# Substitutions in a minibinder against a bacterial acyl-CoA thioester hydrolase

The target was a bacterial acyl-CoA thioester hydrolase.

Target sequence: MFSEQFNVRFYETDALAHVSNTVVAGWFESGREPIFKLFSPNLDLRNWPLILASYKIDFHLQIFYGKPVEVRTYVSRIGNSSFETYQEIWQQNQKVASGNTTLVRFDFSSNKAVPIEAEIKSQLQEHFYPQQESAK

Starting binder sequence: SLSPAQRAFNARQLRKAKKFFRRDFRRMLPKLEKFAGPGGTVTAAMKVKFEEDGSFSVEISFSAN

Predicted structure:
């Protein structure tokens, strides 16, 4: 699990003192940075090895200005050329938002999805979300 | 059965999600065109769901075929 804690900034709120949904997407993106570094240690955007295939964000509760937030990032699925992250935002001991993101390992020289390197798969596995297969 | 204030909130969230969707689509478009190739199809979709308890979700996806 990766974790990042910070304070909500004033410009991240809207007229009703709620955190904007675009800000939450940005927080999740920032929370994936430790995973990005597994694929691109120098964060080289000119040779970025990942493509965003999809994401879903669930907004459970309002997020308030003036209170700290924690972003938790897990790996929830590892496929051949793709993987999924599961992320949560916590404030005042409540899960206020959650999200899933699917990313594809991409090689720009061949313009193809390519297999995730075995070494990187092992590193992703270290942050795998605990199983809840019987939850129904 | 939503209040006027809740409807206004939902409309604002949808408008902001649309802006973010356009940014992501614009950034992804060159890659999606390469995936699709000549005569191919690029699909980008946004799904927004509002729940009765005031929660909501935004889903964004890209594909090419």
């Amino acid at each position: 699990m990766f974790s990042e804690q910070f304070n909500v900034r004033f410009y991240e709120t809207d007229a009703l003192a709620h955190v904007s949904n675009t800000v939450v997407a940005g927080w999740f993106e920032s929370g994936r940075e430790p995973i990005f570094k597994l694929f691109s240690p120098n964060l080289d955007l000119r040779n970025w090895p990942l493509i965003l295939a999809s994401y879903k964000i669930d907004f459970h509760l309002q997020i308030f200005y003036g209170k700290p937030v924690e972003v938790r990032t897990y790996v929830s699925r590892i496929g051949n050329s793709s993987f999924e992250t599961y992320q949560e935002i916590w404030q005042q001991n409540q899960k206020v938002a959650s999200g899933n993101t699917t990313l594809v390992r991409f090689d720009f020289s061949s313009n193809k999805a390519v297999p995730i390197e075995a070494e990187i798969k092992s590193q992703l596995q270290e942050h795998f979300y605990p199983q809840q297969e019987s939850a129904k | 059965s939503l209040s006027p204030a809740q409807r206004a909130f939902n409309a604002r969230q949808l408008r902001k999600a649309k802006k973010f969707f356009r940014r992501d689509f614009r950034r992804m478009l060159p890659k999606l065109e390469k995936f699709a190739g000549p005569g191919g199809t690029v699909t980008a979709a946004m799904k927004v769901k509002f729940e009765e308890d005031g929660s909501f979700s935004v889903e964004i996806s890209f594909s090419a075929n």

Every structure and every verdict on binding came from a prediction of the interface, not from measurement.

## 1. Ala17→Arg

By the model's reckoning, the Ala17→Arg mutant was a weaker binder than the starting design, which served as the template. Ala17, in the binder's first helix, only grazed target Asn21, and with arginine the complex could not be placed reliably. The long, charged side chain may have been hard to accommodate there.

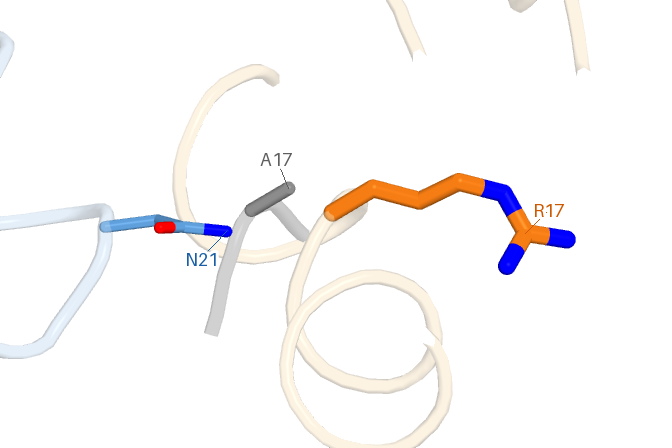
Ala17→Arg beside target Asn21, with the old side chain in gray, the new one in orange and the target residue in blue. Only one of the repeated predictions is pictured each time, with dashes for its possible hydrogen bonds; some don't hold up in repeat predictions, and the text doesn't count them.

## 2. Ala17→Leu

Following Ala17→Leu, predicted binding was essentially unaltered. Leucine rested against target Asn21, and binder Gln13 gained a hydrogen bond to that residue, but binder Val58 lost contact with target Phe59. These changes may have offset each other, and the template kept alanine.

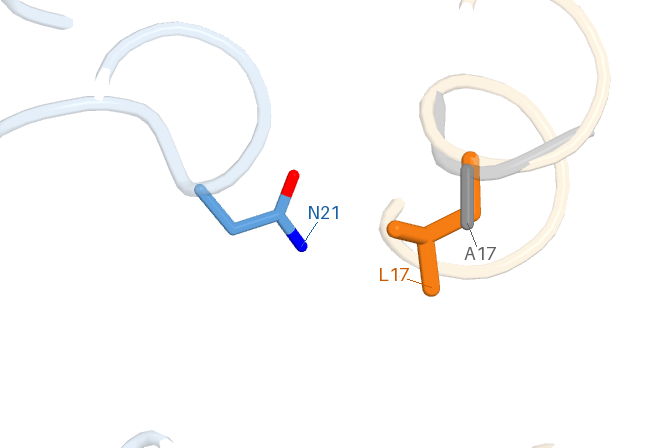
Ala17→Leu beside target Asn21.

## 3. Phe62→Leu

Modelled in complex with the target, the Phe62→Leu mutant seemed a weaker binder. Phe62, in the binder's second strand, had paired its backbone with target Ala53, whereas the mutant had no dependable binding arrangement. Leucine offers the same backbone groups, so that contact alone did not explain the preference for phenylalanine.

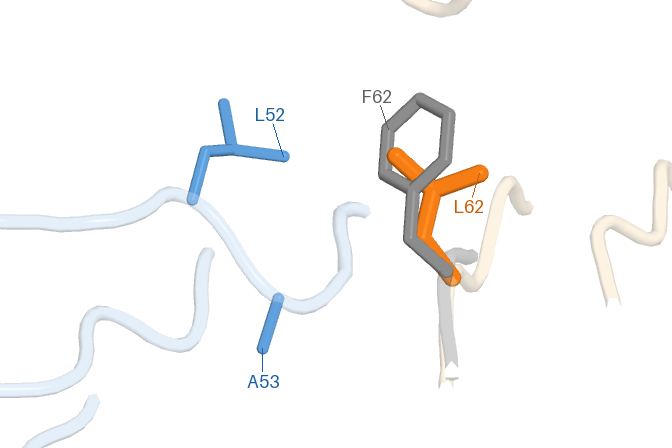
Phe62→Leu with target Leu52 and Ala53.

## 4. Ser55→Tyr

With the binder carrying Ser55→Tyr, its affinity was predicted to fall. The small serine in the second strand had lain against target His60. Tyrosine left the binder's placement uncertain, possibly because its ring was too bulky for this end of the paired strands.

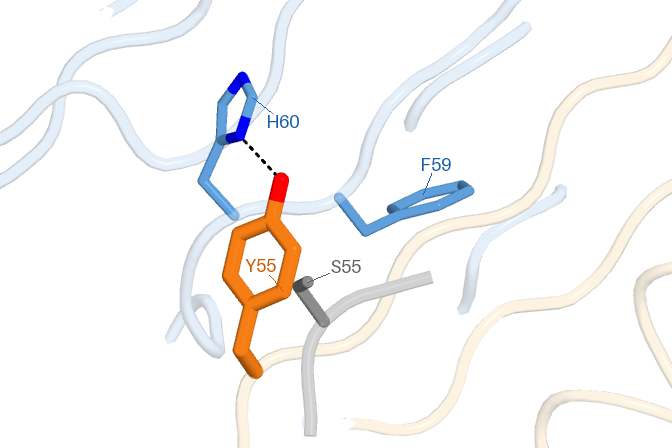
Ser55→Tyr with target Phe59 and His60.

## 5. Ile60→Thr

The Ile60→Thr mutant was compared with the template, and its predicted binding was judged about equivalent. Threonine, branched like isoleucine and similarly suited to a strand, preserved the backbone hydrogen bond and packing with target Tyr55. Binder Gln13 gained a hydrogen bond to target Asn21, binder Lys16 met target Thr22, and binder Phe35 traded target Ile51 for Lys112. The substitution was not kept.

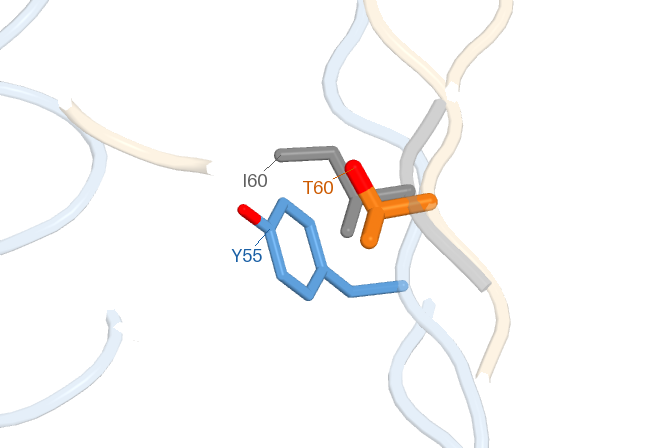
Ile60→Thr beside target Tyr55.

## 6. Phe56→Tyr

The model rated the Phe56→Tyr mutant a far stronger binder than the template. In the second strand, Phe56 had packed against target Phe59 and paired with its backbone. Tyrosine preserved this and added a hydrogen bond to target Asn21. Its hydroxyl probably accounted for the gain, reaching a polar partner on a target helix while the ring stayed against the strand. This mutant became the template.

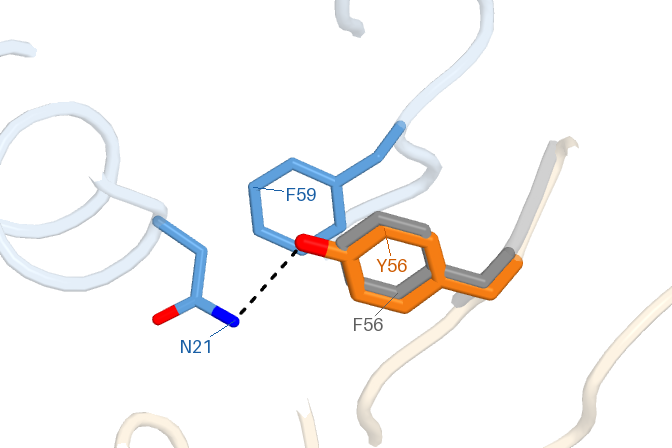
Phe56→Tyr with target Asn21 and Phe59.

## 7. Ser55→Val

After Ser55→Val, computed binding was about the same. Valine only brushed target Phe59 and His60, where serine had sat more closely against the histidine. A salt bridge in the template between binder Arg23 and target Glu29 also disappeared, at no evident cost. Serine was retained.

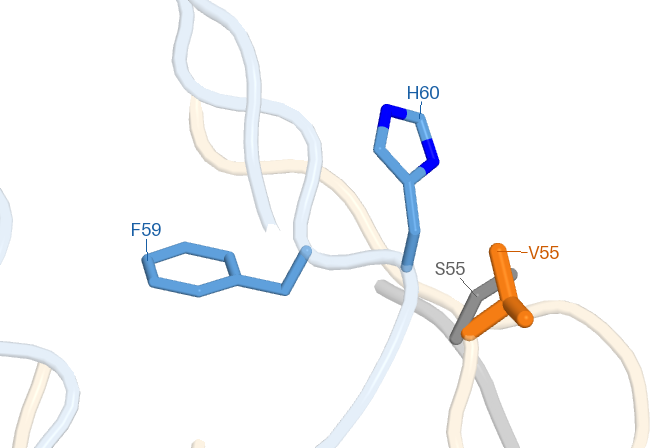
Ser55→Val with target Phe59 and His60.

## 8. Val58→Leu

In the modelled complex, the Val58→Leu mutant appeared to bind more weakly. Leucine maintained the strand's backbone hydrogen bond to target Ile57 but lost valine's packing against target Phe59. Binder Gln13 lost its backbone hydrogen bond to target Asn21, and binder Phe20 parted from target Tyr55. New contacts from binder Lys16 to target Asn21 and binder Ser61 to target Ser54 did not compensate. The longer side chain may have shifted how helix and strand sat together.

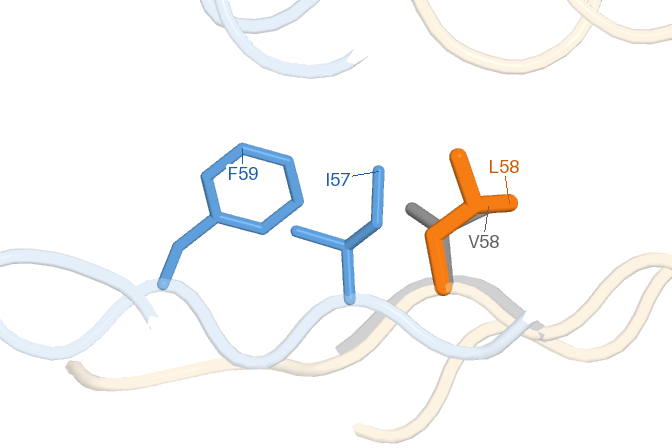
Val58→Leu with target Ile57 and Phe59.

## 9. Tyr56→Thr

With Tyr56→Thr in the binder, affinity was expected to fall steeply. Tyrosine had linked target Asn21 and Phe59, and without it the prediction gave no trustworthy complex. Threonine also has a hydroxyl, but was presumably too short to span those residues.

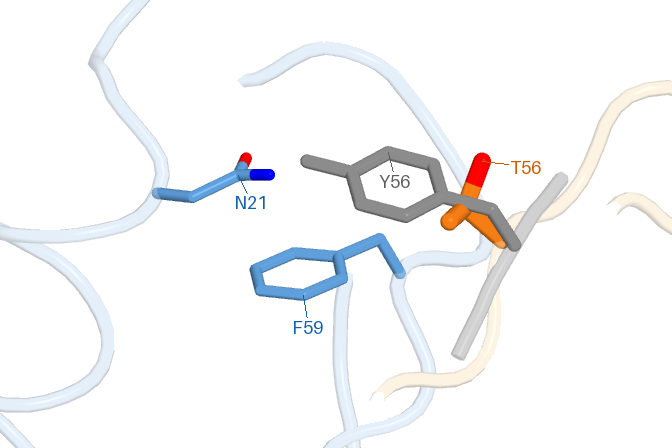
Tyr56→Thr with target Asn21 and Phe59.

## 10. Ile60→Tyr

Set against the template, the Ile60→Tyr mutant was judged worse in predicted binding. Backbone pairing and packing with target Tyr55 persisted. The salt bridge from binder Arg23 to target Glu29 was lost, but Ser55→Val had lost it harmlessly, so the contacts did not explain the decline.

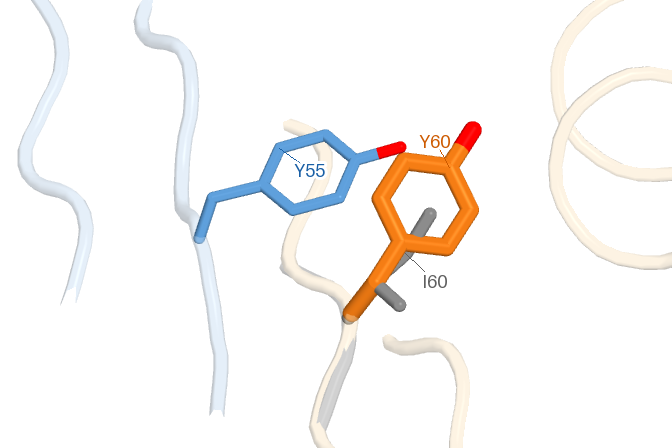
Ile60→Tyr beside target Tyr55.

## 11. Phe20→Leu

According to the model, the Phe20→Leu mutant bound more strongly than the template. From the binder's helix, Phe20 had touched target Asn21, Thr22, Ala25 and Tyr55. Leucine kept only Thr22 and Ala25, while binder Ser61 came against target Ser54. A smaller hydrophobic side chain may have let the binder settle more comfortably against the target helix. The substitution joined Tyr56 in the template.

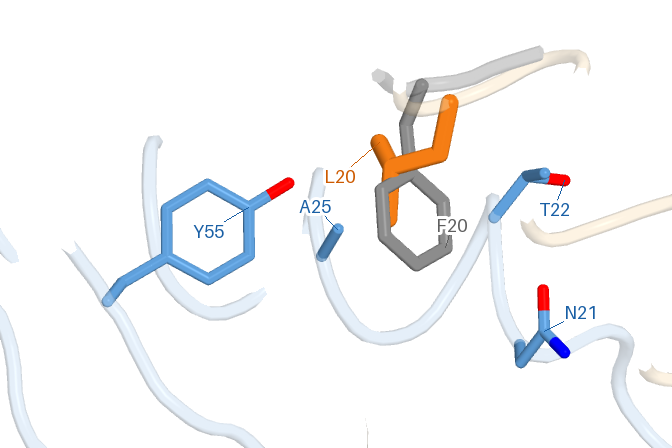
Phe20→Leu with target Asn21, Thr22, Ala25 and Tyr55.

## 12. Tyr56→Ser

Following Tyr56→Ser, predicted binding was greatly reduced. Serine still paired with the backbone of target Phe59, but neither packed against it nor hydrogen-bonded to target Asn21. Binder Gln13 also lost its hydrogen bonds to that asparagine, although binder Lys16 now touched it. Backbone pairing alone was apparently not enough at this position.

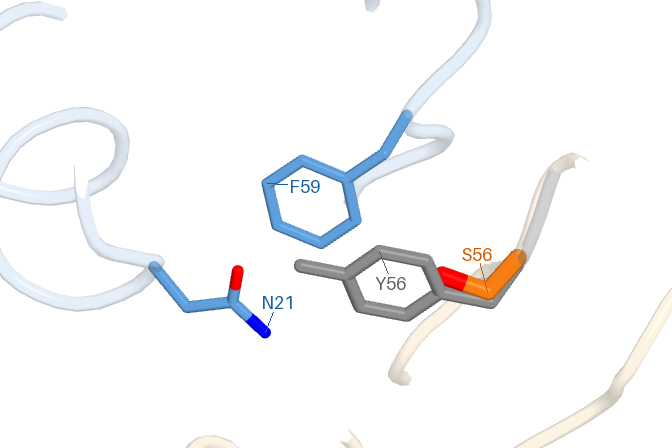
Tyr56→Ser with target Asn21 and Phe59.

## 13. Met28→Val

Modelled with the target, the Met28→Val mutant seemed no different as a binder. Methionine had reached from the helix to target Ile51 and Leu52, while the shorter valine reached only Ile51. Methionine's contact with Leu52 therefore appeared to contribute little, and the template was unchanged.

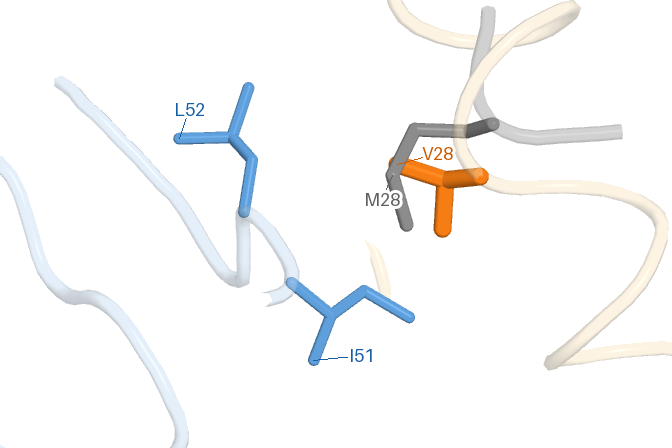
Met28→Val with target Ile51 and Leu52.

## 14. Asp24→Leu

For a binder carrying Asp24→Leu, computed affinity fell. Asp24, in the helix, had hydrogen-bonded to target Tyr55 while sitting near the like charge of target Glu29. Leucine removed that repulsion and still touched the tyrosine, but could not form the hydrogen bond. Binder Arg23 also lost its salt bridge to target Glu29, and binder Ile60 its packing against target Tyr55. Aspartate's polar role seemed to outweigh its awkward charge.

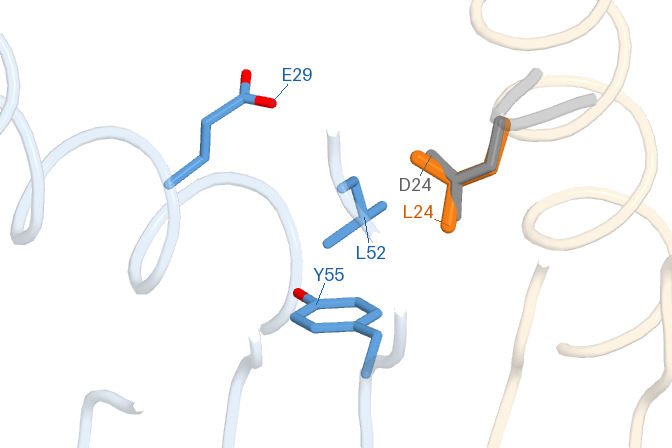
Asp24→Leu with target Glu29, Leu52 and Tyr55.

## 15. Met28→Glu

The Met28→Glu mutant was assessed against the template, and its predicted binding was judged better. Glutamate gave up methionine's contact with target Ile51, stayed against Leu52 and hydrogen-bonded to that residue's backbone. Binder Lys31 gained a hydrogen bond to the backbone of target Leu50. Binder Phe35 and Phe62 met target Ala113 and Leu52, respectively, while binder Ser61 left target Ser54.

The gain plausibly came from satisfying backbone groups on a stretch of target whose side chains are hydrophobic. Glu28 was carried forward with Leu20 and Tyr56.

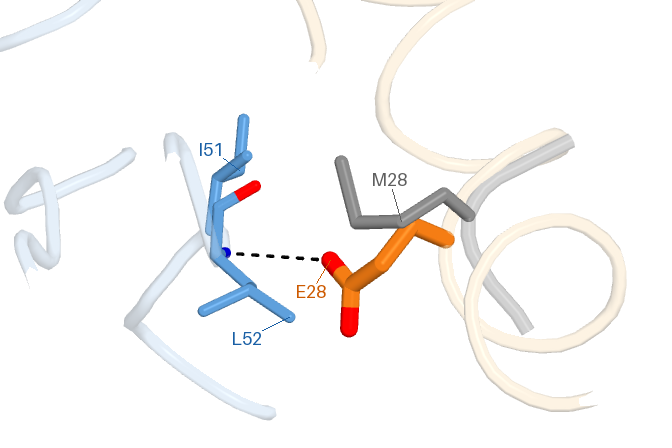
Met28→Glu with target Ile51 and Leu52.

## 16. Lys34→Arg

By the model's estimate, the Lys34→Arg mutant was about as good a binder as the template. The helical lysine had simply touched target Asn111. Arginine lay against target Phe106, Phe108 and Asn111, and hydrogen-bonded to Asn111 and the Phe108 backbone. The contacts did not reveal why this brought no benefit, and lysine stayed.

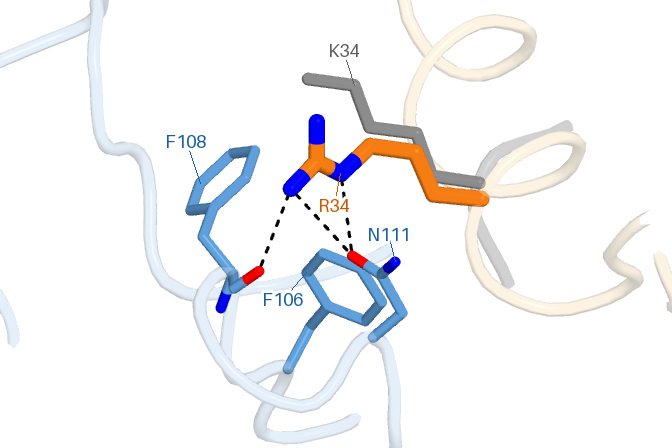
Lys34→Arg with target Phe106, Phe108 and Asn111.

## 17. Tyr56→Arg

After Tyr56→Arg, modelled binding was reduced. Arginine reproduced the hydrogen bond to target Asn21 and the pairing and packing with target Phe59. However, binder Gln13 lost a hydrogen bond to target Asn21 and binder Ser55 left target His60, while binder Phe9 met target His18. A flexible, charged chain probably supported the neighbouring contacts less well than a rigid ring.

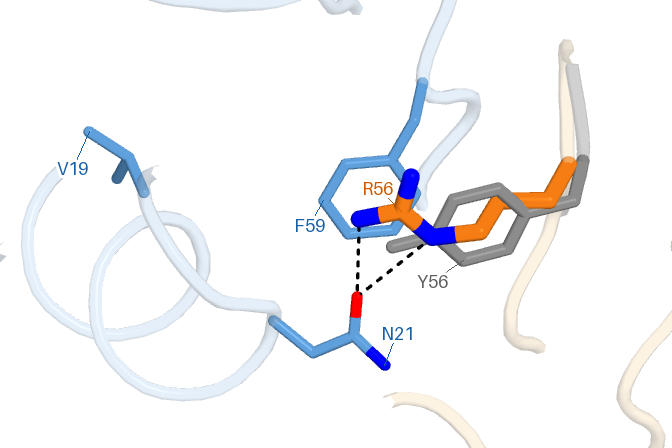
Tyr56→Arg with target Val19, Asn21 and Phe59.

## 18. Arg27→Pro

With Arg27→Pro in place, the binder's affinity was predicted to drop. Arg27 had formed a salt bridge with target Glu29, whereas proline made no lasting contact. Binder Arg23 lost its own bridge to that glutamate, and binder Gln13 lost a hydrogen bond to target Asn21. Besides removing a charge, proline may have distorted the helix, since it lacks a backbone amide hydrogen.

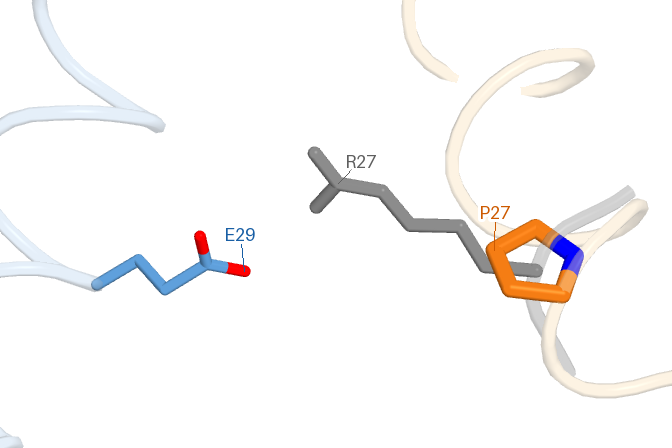
Arg27→Pro beside target Glu29.

## 19. Phe35→Leu

Compared with the template, the Phe35→Leu mutant was judged roughly equal in predicted binding. This helix position still touched target Phe106, and exchanged target Ala113 for Ile51 and Lys112. The patch seemed to accept either hydrophobic side chain, and phenylalanine was retained.

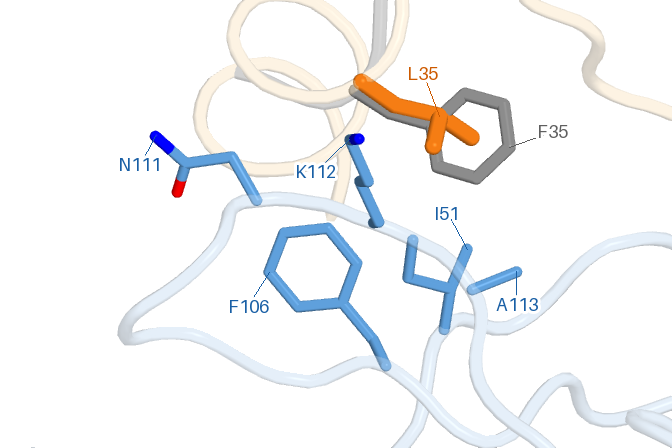
Phe35→Leu with target Ile51, Phe106, Asn111, Lys112 and Ala113.

## The final design

The best-ranked design of the series carried Phe20→Leu + Met28→Glu + Phe56→Tyr. It was predicted to bind far better than the starting design, and its interface was modelled with confidence.

Final binder sequence: SLSPAQRAFNARQLRKAKKLFRRDFRRELPKLEKFAGPGGTVTAAMKVKFEEDGSYSVEISFSAN

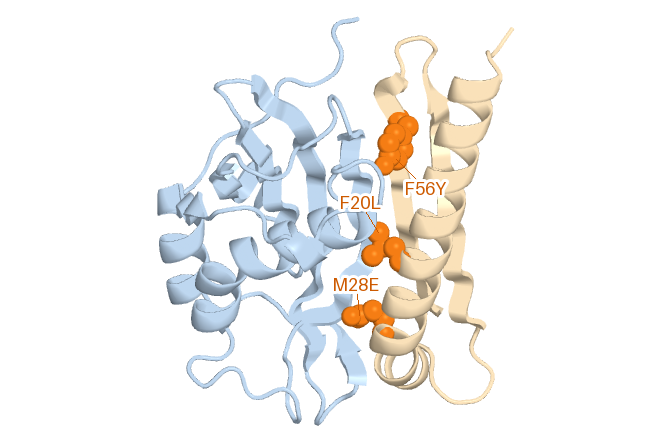
The whole final complex, with the target in pale blue, the binder in pale orange and the side chains that differ from the start as orange spheres.

## What the target wanted from a binder

The predictions favored a binder strand whose positions 56, 58, 60 and 62 paired with the backbones of target Phe59, Ile57, Tyr55 and Ala53, respectively. Position 56 mattered most among those tested. Tyrosine there combined ring packing against target Phe59 with a hydrogen bond to target Asn21, whereas arginine fared worse, and phenylalanine, serine and threonine far worse. The rest of the strand did best with serine or valine at 55, valine at 58, isoleucine or threonine at 60 and phenylalanine at 62.

Along the binder's helix, the predictions favored leucine over phenylalanine at 20, beside target Ala25, and hydrogen-bonding carboxylates at 24 and 28, facing target Tyr55 and the Leu52 backbone. Binder Arg23 and Arg27 supplied positive charge opposite target Glu29, although the Arg23 bridge appeared dispensable. Position 17 accepted alanine or leucine, 34 lysine or arginine, and 35 phenylalanine or leucine.

Additional contacts did not by themselves improve predicted binding. The other binder residues to avoid were arginine at 17, leucine at 24, 58 or 62, tyrosine at 55 or 60, and proline within the helix at 27.